# A nanobody against a Caulobacter response regulator

The surface this nanobody covers is a patch of helices and loops, hydrophobic in the middle and bordered by charged side chains. It belongs to a two-component system response regulator from Caulobacter vibrioides. Every structure and binding effect here comes from computation, with nothing measured.

Target: MPPAVIAVIDDDALVRAAIASLIRSYDYQTIVFASAAEFLATPPEAVSCIVSDLQMPELTGLDLARALHAADGPPLILMTAHSTPSARQDAADAGVRAVLEKPLDPEVLVAVIRDAITDRA

Starting nanobody: QVQLQESGGGLVQAGGSLRLSCAASGIISGILAMAWYRQTPGKQRERIAIIVPGDKTDYVDSVKGRFTISRDDAKNTMYLQMNSLIPEDTAVYYCNLLIRRRGKFPNFWGRGTQVTVSS

Backbone model:
Amino acid sequence: MPPAVIAVIDDDALVRAAIASLIRSYDYQTIVFASAAEFLATPPEAVSCIVSDLQMPELTGLDLARALHAADGPPLILMTAHSTPSARQDAADAGVRAVLEKPLDPEVLVAVIRDAITDRA
Amino acid sequence: QVQLQESGGGLVQAGGSLRLSCAASGIISGILAMAWYRQTPGKQRERIAIIVPGDKTDYVDSVKGRFTISRDDAKNTMYLQMNSLIPEDTAVYYCNLLIRRRGKFPNFWGRGTQVTVSS
Repeated sequence: MPPAVIAVIDDDALVRAAIASLIRSYDYQTIVFASAAEFLATPPEAVSCIVSDLQMPELTGLDLARALHAADGPPLILMTAHSTPSARQDAADAGVRAVLEKPLDPEVLVAVIRDAITDRA
Repeated sequence: QVQLQESGGGLVQAGGSLRLSCAASGIISGILAMAWYRQTPGKQRERIAIIVPGDKTDYVDSVKGRFTISRDDAKNTMYLQMNSLIPEDTAVYYCNLLIRRRGKFPNFWGRGTQVTVSS
């Protein structure tokens, strides 16, 4: 069986590469994007889950989550350096599967990805 | 099926303005994004502006501050307001509609409209 494809979106190239490498170490495939707009220009045909930074220039991870929620898109997980109660509420309203604080715990990230993929109906 | 038709292109002097329109017809549901692309001869088509639900937008640096994408849901129409035009903006402009259907991301394209900016 081909491995699930995880999209990784973060405007910081070093963080993006590190997150993608971590996810690949658990036998997933990754496709990386520097922005929400870049993802929306060429979405992978078979994306199982999206891991996106919350704070990005122009289109935020929350803007992307809202667009995907309205269109019944793939599950999305947000990453952030600092979460606030309002950001967590906005994420929940946008159907975000989890909000993870950086620096990420690898086991937590992978568990959330696995749960998002298996809960997809 | 979904059809897109651009209008508003033409010849304009440098420093001038144009407003492009993209009218969408057919069965449209699951809109994820609407965008404008442009293409010069011999080069790949590039996305220059995108708008998503909630009227949130993103632009490439070369047009930021000069171009504005917008939409009118009542008319199923997207717009590109182009100000402070320069000869480098000369291109065929295409509108694009990205939707989400059955696990896929189909795109729909207009036929394009020529914009020519003379010095």

Numbering runs sequentially along each chain, without an antibody scheme. Mutations are always in the binder, mainly in its variable loops, CDR1 to CDR3. Each variant is built on and compared with the reference, the best design so far.

## 1. L32W, P53M, K56Y, R100L

What happens when all three CDRs become more hydrophobic?

Result: The variant is computed to be strongly unfavorable. In the reference, binder Leu32 lies against target Leu40, Ala67 and Leu68, while Pro53, Lys56 and Arg100 meet target Ala67, Asp63 and the Ala71–Pro74 stretch, respectively. No reliable pose emerges afterward, so no single mutation can be blamed.

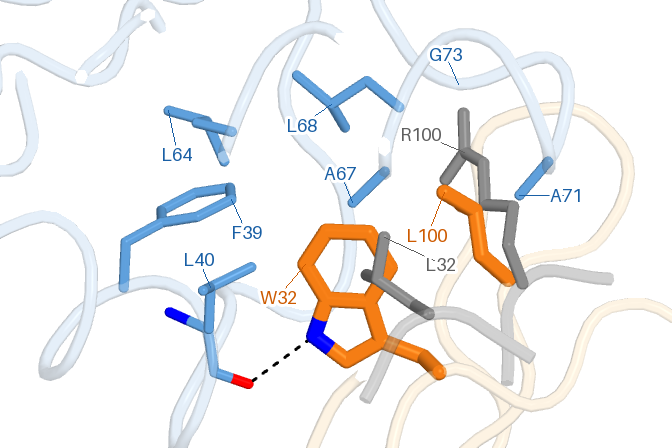
L32W and R100L near target Leu40, Leu68 and Ala71, with old side chains gray, new ones orange and target residues blue. Here and below, any dashes link polar atoms that lie close in one sampled model; the text goes by what most predictions agree on, which may be fewer bonds.

## 2. V52T

Does it matter if a methyl in CDR2 becomes a hydroxyl?

Result: The swap is computed to be unfavorable. Threonine keeps valine's contact with target Leu59, but binder Leu32 loses target Leu40. These contacts leave the cause unclear.

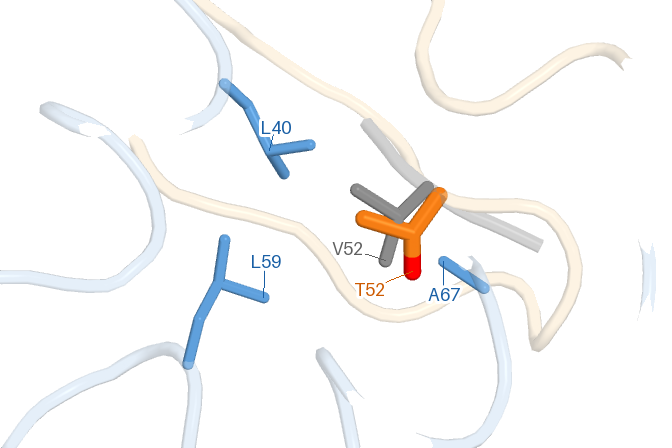
V52T with target Leu40, Leu59 and Ala67.

## 3. R100Y

How does tyrosine compare with arginine in CDR3?

Result: Tyrosine is computed to be favorable, and this variant becomes the reference. Arg100 holds a positive charge near target Arg120. Tyr100 instead hydrogen-bonds to that arginine and rests on target Asp72, Gly73 and Pro74, while binder Phe105 gains target Phe39. Trading repulsion for a hydrogen bond probably explains the gain.

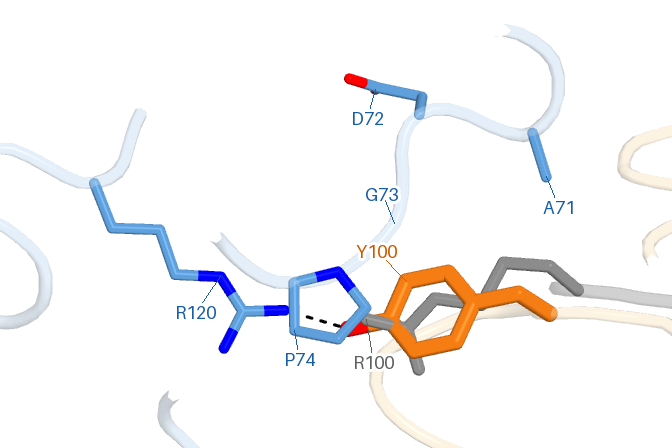
R100Y with target Asp72, Gly73, Pro74 and Arg120.

## 4. G30N, D58Y, Y100P, F105L

What if CDR2 gains an aromatic ring while CDR3 gives up two, and CDR1 takes an asparagine?

Result: Together, these mutations are computed to be strongly unfavorable. Pro100 cannot hydrogen-bond to target Arg120, and Leu105 loses target Pro43. Asn30 settles against target Ala71 and Tyr58 removes a negative charge beside target Glu58, apparently without compensating.

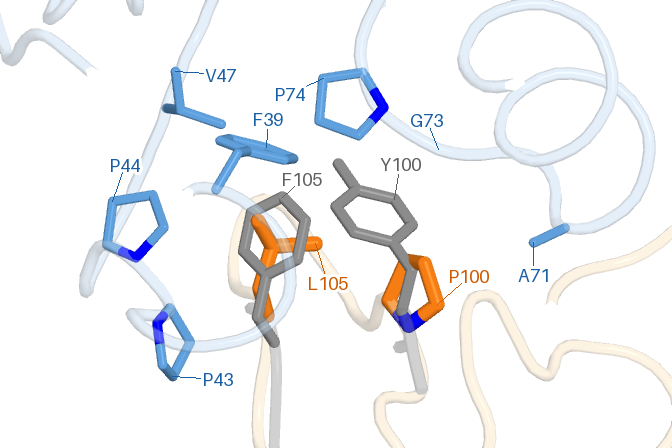
F105L and Y100P near target Phe39, Pro43 and Pro74.

## 5. L32M, Y100K, K104W, F105H

How does a rearrangement of CDR3's charges and rings fare, with methionine in CDR1?

Result: It is computed to be highly unfavorable, and the binder cannot be placed reliably. Lys100 would restore positive charge near target Arg120, Trp104 cannot keep Lys104's salt bridge to target Glu45, and His105 is more polar than the ring it replaces. Any could contribute.

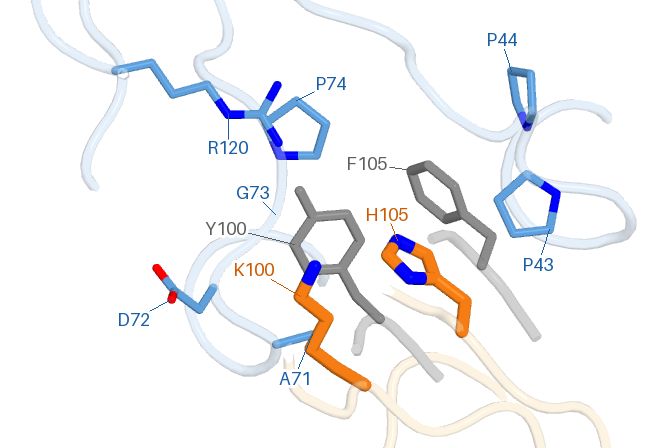
F105H and Y100K near target Pro43, Pro74 and Arg120.

## 6. I31T, L32M, T57D, Y100M

What about flexible methionines in CDR1 and CDR3, with more polarity at 31 and 57?

Result: The effect is computed to be strongly unfavorable, with no dependable pose. Binder Ile31 and Thr57 only graze the target in the reference, so suspicion falls more on replacing the well-packed Leu32 and Tyr100.

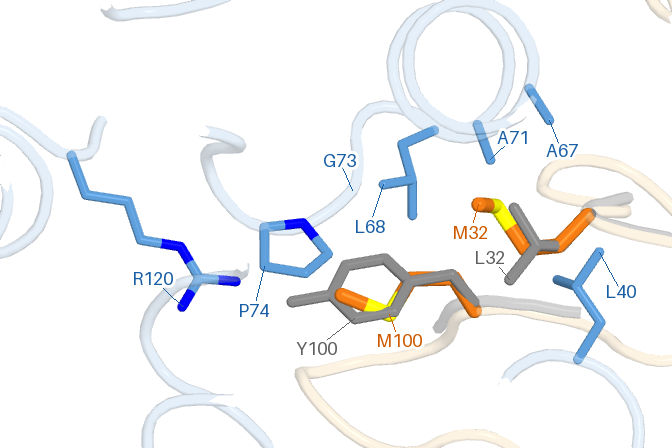
Y100M and L32M laid onto the reference pose, near target Leu40, Leu68 and Arg120.

## 7. L32I, I50F, L98T, F105W

Can larger rings in CDR2 and CDR3 be combined with beta-branched residues at 32 and 98?

Result: This combination is computed to be very unfavorable. Phe50 spreads onto target Ala37 and Leu59, and Trp105 hydrogen-bonds to the target Pro44 backbone. However, Thr98 only brushes target Leu40 and Pro43, Ile32 trades target Ala67 for Ala71, and binder Ala33 loses Leu40. New contacts need not mean a better fit.

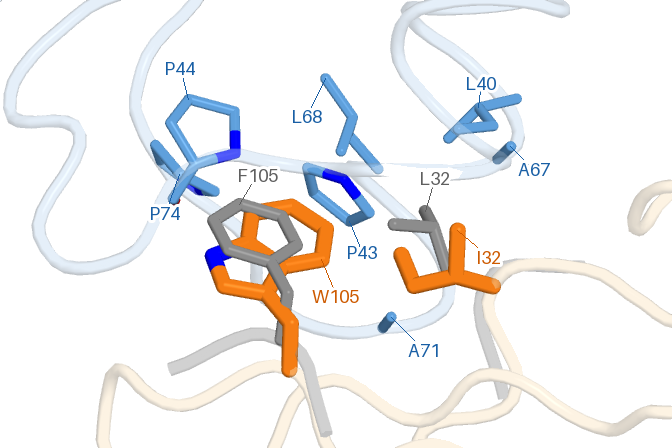
F105W and L32I near target Leu40, Pro43, Pro44 and Leu68.

## 8. I31W, K56R, K104V, F105L

What follows from larger residues in CDR1 and CDR2 and smaller ones in CDR3?

Result: The variant is computed to be strongly unfavorable. Arg56 gains a salt bridge to target Asp63, but Val104 forfeits the one to target Glu45. Leu105 leaves target Phe39, Val47 and Pro74, and binder Tyr100 loses its bond to target Arg120. Trp31 remains peripheral. The CDR3 losses may dominate.

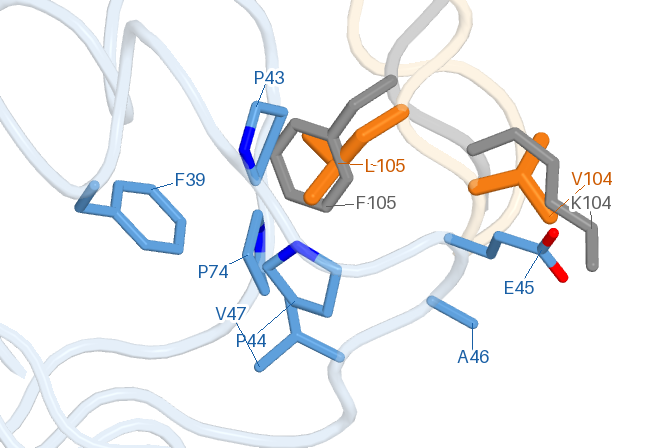
F105L and K104V near target Phe39, Glu45 and Pro74.

## 9. L32W, L98I, Y100S, G103S

Suppose CDR1 takes a tryptophan, and CDR3 an isoleucine and two serines?

Result: These mutations are computed to be unfavorable. Trp32 extends to target Phe39, Pro43 and Ala71 and hydrogen-bonds to the Leu40 backbone. Yet Ile98 and binder Ala33 lose Leu40, and Ser100 keeps none of tyrosine's contacts, which may offset the extra packing.

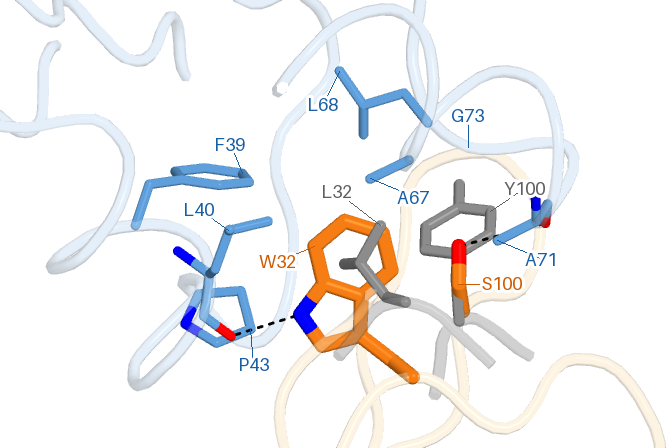
L32W and Y100S near target Phe39, Leu40 and Ala71.

## 10. I31L, P53L, K56I, Y100K

How do aliphatic substitutions in CDR1 and CDR2 fare with a lysine in CDR3?

Result: They are computed to be highly unfavorable, and no trustworthy pose is found. Ile56 removes a positive charge near target Asp63, while Lys100 would add one near target Arg120. Either could plausibly hurt.

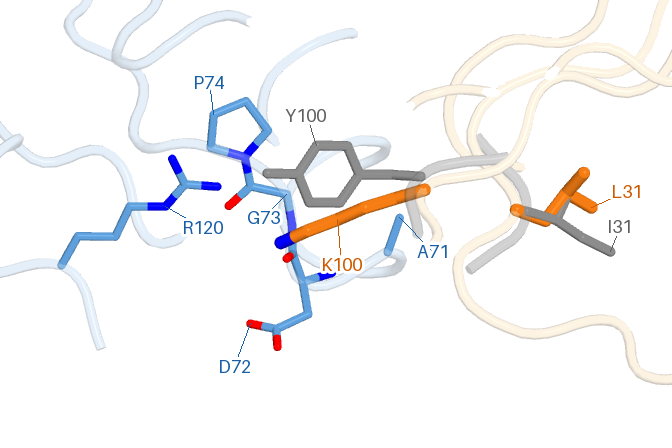
Y100K and I31L laid onto the reference pose, near target Ala71 and Arg120.

## 11. K104R

Does the choice of positive residue matter here in CDR3?

Result: The exchange is computed to be neutral, and the reference stays. Both residues form a salt bridge with target Glu45, suggesting that either positive group serves.

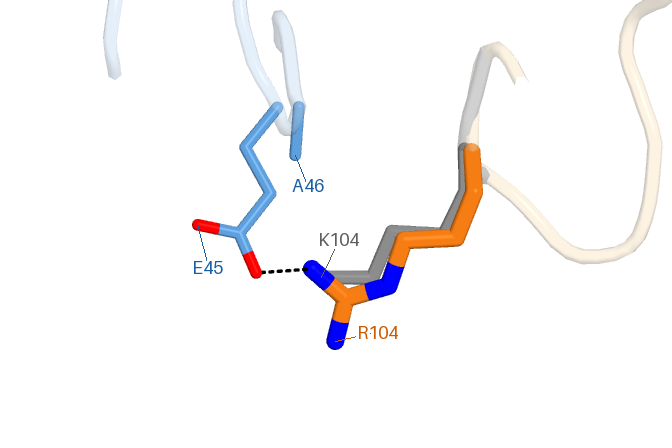
K104R with target Glu45 and Ala46.

## 12. L98N

What happens when a CDR3 leucine becomes a similarly sized amide?

Result: The mutation is computed to be neutral and is not kept. Leucine's packing on target Leu40 and Pro43 fades to a light touch. Binder Arg47, in the framework, gains target Ala41 but loses its hydrogen bond to the Ala37 backbone. Hydrophobicity seems dispensable at 98.

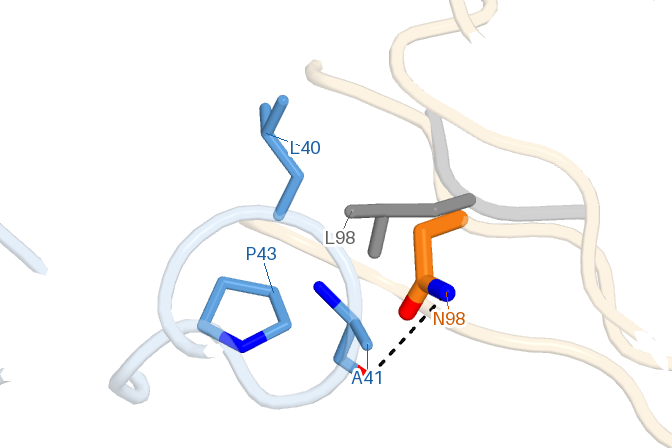
L98N with target Leu40, Ala41 and Pro43.

## 13. L32H, A33T, D58E, L98F

Is there room for larger side chains in all three CDRs?

Result: The set is computed to be strongly unfavorable, leaving no credible pose. Binder Leu32, Ala33 and Leu98 all meet target Leu40 in the reference, so crowding there is possible. D58E also preserves the negative charge beside target Glu58.

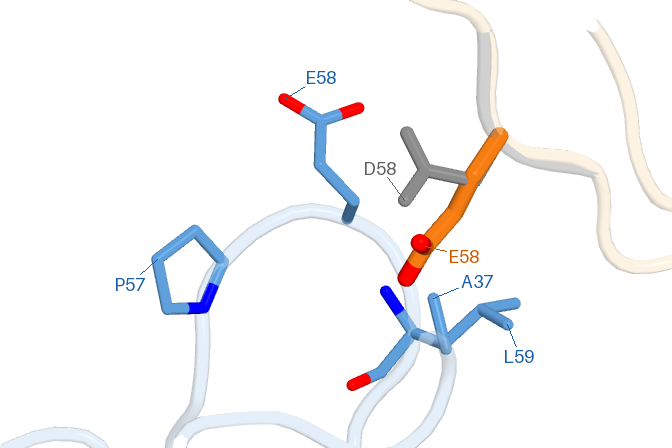
D58E laid onto the reference pose, near target Ala37, Glu58 and Leu59.

## 14. G103A

What does adding a methyl group in CDR3 do?

Result: It is computed to be neutral, so the reference stands. Like glycine, Ala103 only skims target Glu45 and Ala46. It also brushes target Arg120, probably too lightly to matter.

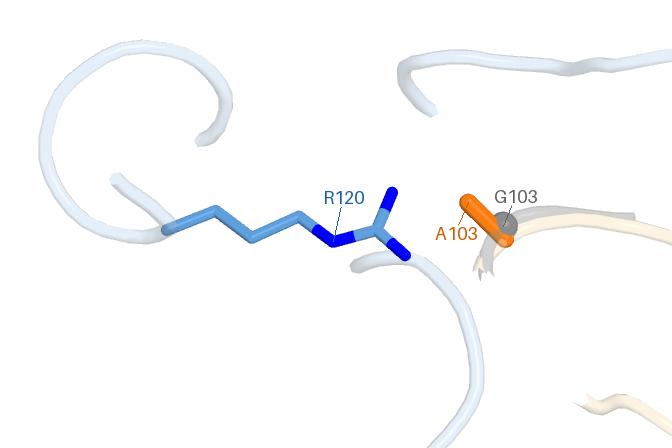
G103A with target Arg120.

## 15. G30D, L32S, V52I, F105Y

What if CDR1 turns more polar, CDR2 gains a carbon and CDR3 a hydroxyl?

Result: The outcome is computed to be very unfavorable. Ser32 loses leucine's packing, and Tyr105 leaves target Phe39, Pro43 and Val47. The bonds from binder Tyr100 to target Arg120 and from Lys104 to target Glu45 vanish. Added packing by Asp30 and Ile52 apparently cannot compensate.

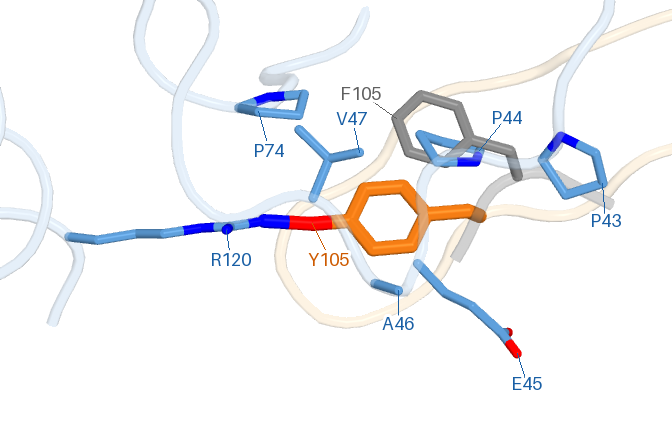
F105Y with target Pro43, Pro44, Glu45 and Pro74.

## 16. L98M

How does an unbranched hydrophobic side chain compare with leucine in CDR3?

Result: Methionine is computed to be unfavorable. It keeps target Leu40 and Pro43 and adds Ala41, so the contacts do not explain the decline.

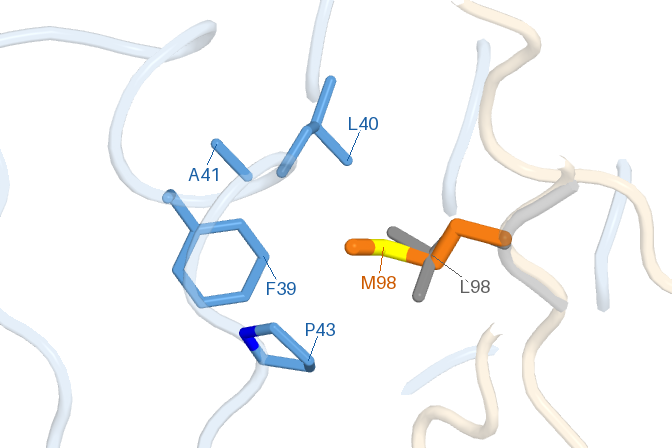
L98M with target Phe39, Leu40, Ala41 and Pro43.

## 17. V52T, D55G, L98N, K104R

What happens when three previously tried mutations join a glycine in CDR2?

Result: The combination is computed to be favorable, and all four enter the reference. Thr52 retains target Leu59, Arg104 retains the bridge to target Glu45, and Asn98 now rests on target Ala41, as do binder Arg47 and Ile50. Position 55 has no lasting contact before or after. Removing its charge near an acidic surface might help, but D55G is never tested alone, and the other three give no gain singly.

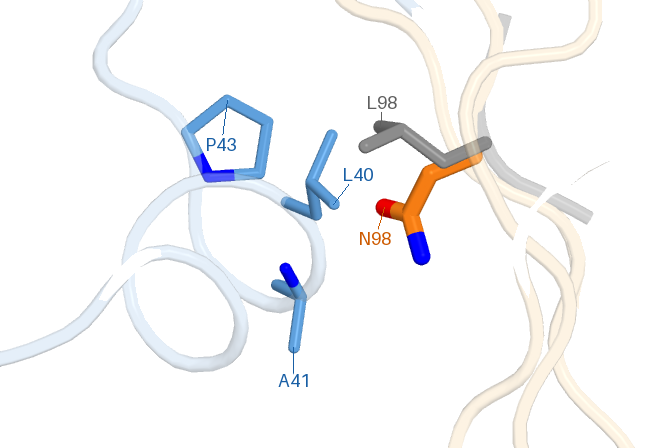
L98N with target Leu40, Ala41 and Pro43.

## 18. D58S

What if a CDR2 aspartate becomes serine?

Result: The change is computed to be neutral and is not retained. Ser58 replaces a like-charge pairing with a hydrogen bond to target Glu58, which also bonds to the backbone of binder Tyr59. Contact with target Ala37 is lost. Appealing chemistry alone does not ensure a predicted gain.

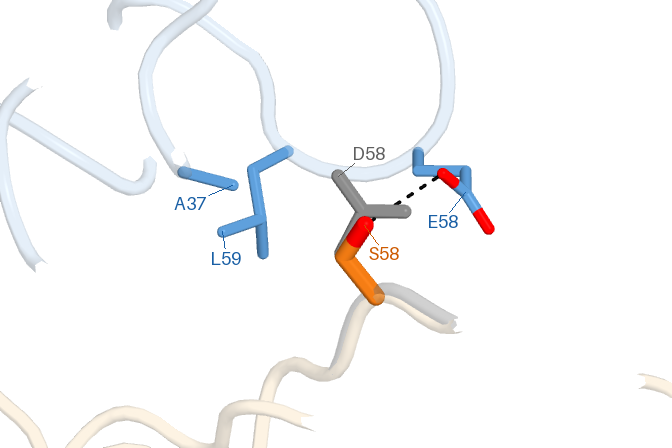
D58S with target Ala37, Glu58 and Leu59.

## 19. P53I, D58S, P106L, N107S

How does that serine fare when prolines in CDR2 and CDR3 and a CDR3 asparagine are also replaced?

Result: This variant is computed to be favorable and becomes the reference. Ile53 sits against target Ala67, which proline only grazes, and Ser58 again bonds to target Glu58. Leu106 and Ser107 make no steady contact, but binder Asn98 now hydrogen-bonds to the backbone of target Leu40 and Ala41. CDR3 may be repositioned, though no mutation can be credited individually.

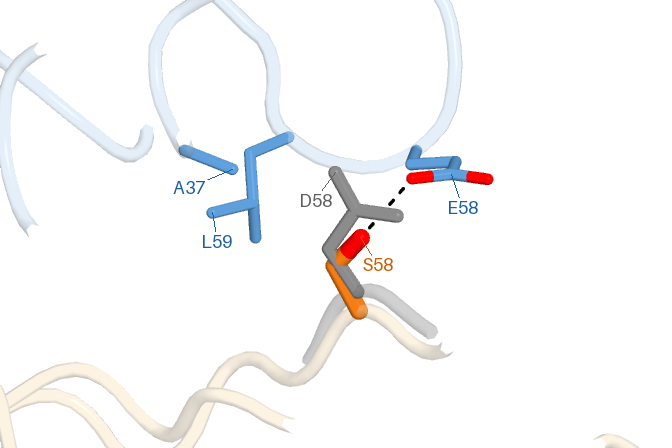
D58S in this combination, with target Ala37, Glu58 and Leu59.

## What this target wants

Variant 19 is the best design overall, computed to be far more favorable than the start, with a confidently modelled interface. It carries V52T, P53I, D55G, D58S, L98N, R100Y, K104R, P106L and N107S.

Final nanobody: QVQLQESGGGLVQAGGSLRLSCAASGIISGILAMAWYRQTPGKQRERIAIITIGGKTSYVDSVKGRFTISRDDAKNTMYLQMNSLIPEDTAVYYCNLNIYRRGRFLSFWGRGTQVTVSS

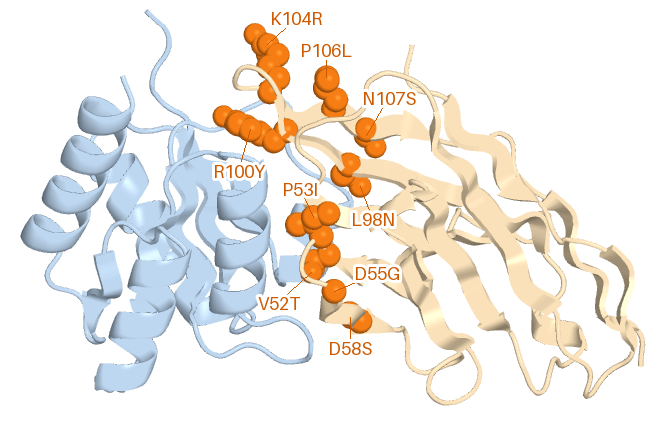
The final complex, target pale blue and binder pale orange, with side chains that differ from the start as orange spheres.

The predictions favor a hydrophobic center. Binder Phe105 covers target Phe39, Pro43, Val47 and Pro74, Leu32 meets target Leu68 and Ala71, and Ile50 meets target Leu40. Every variant replacing one of these is computed to be unfavorable, although always alongside other mutations.

Around that center, they favor complementary polar groups. Tyrosine at 100, facing target Arg120, is the only gain isolated to one mutation. Lysine or arginine suits 104, opposite target Glu45, and binder Lys64 pairs with target Glu58. Asn98, Ser58, Thr52 and Ile53 feature in predicted gains only in combination.

The predictions argue against positive charge at 100, methionine at 98, and assuming that more bulk means a better fit.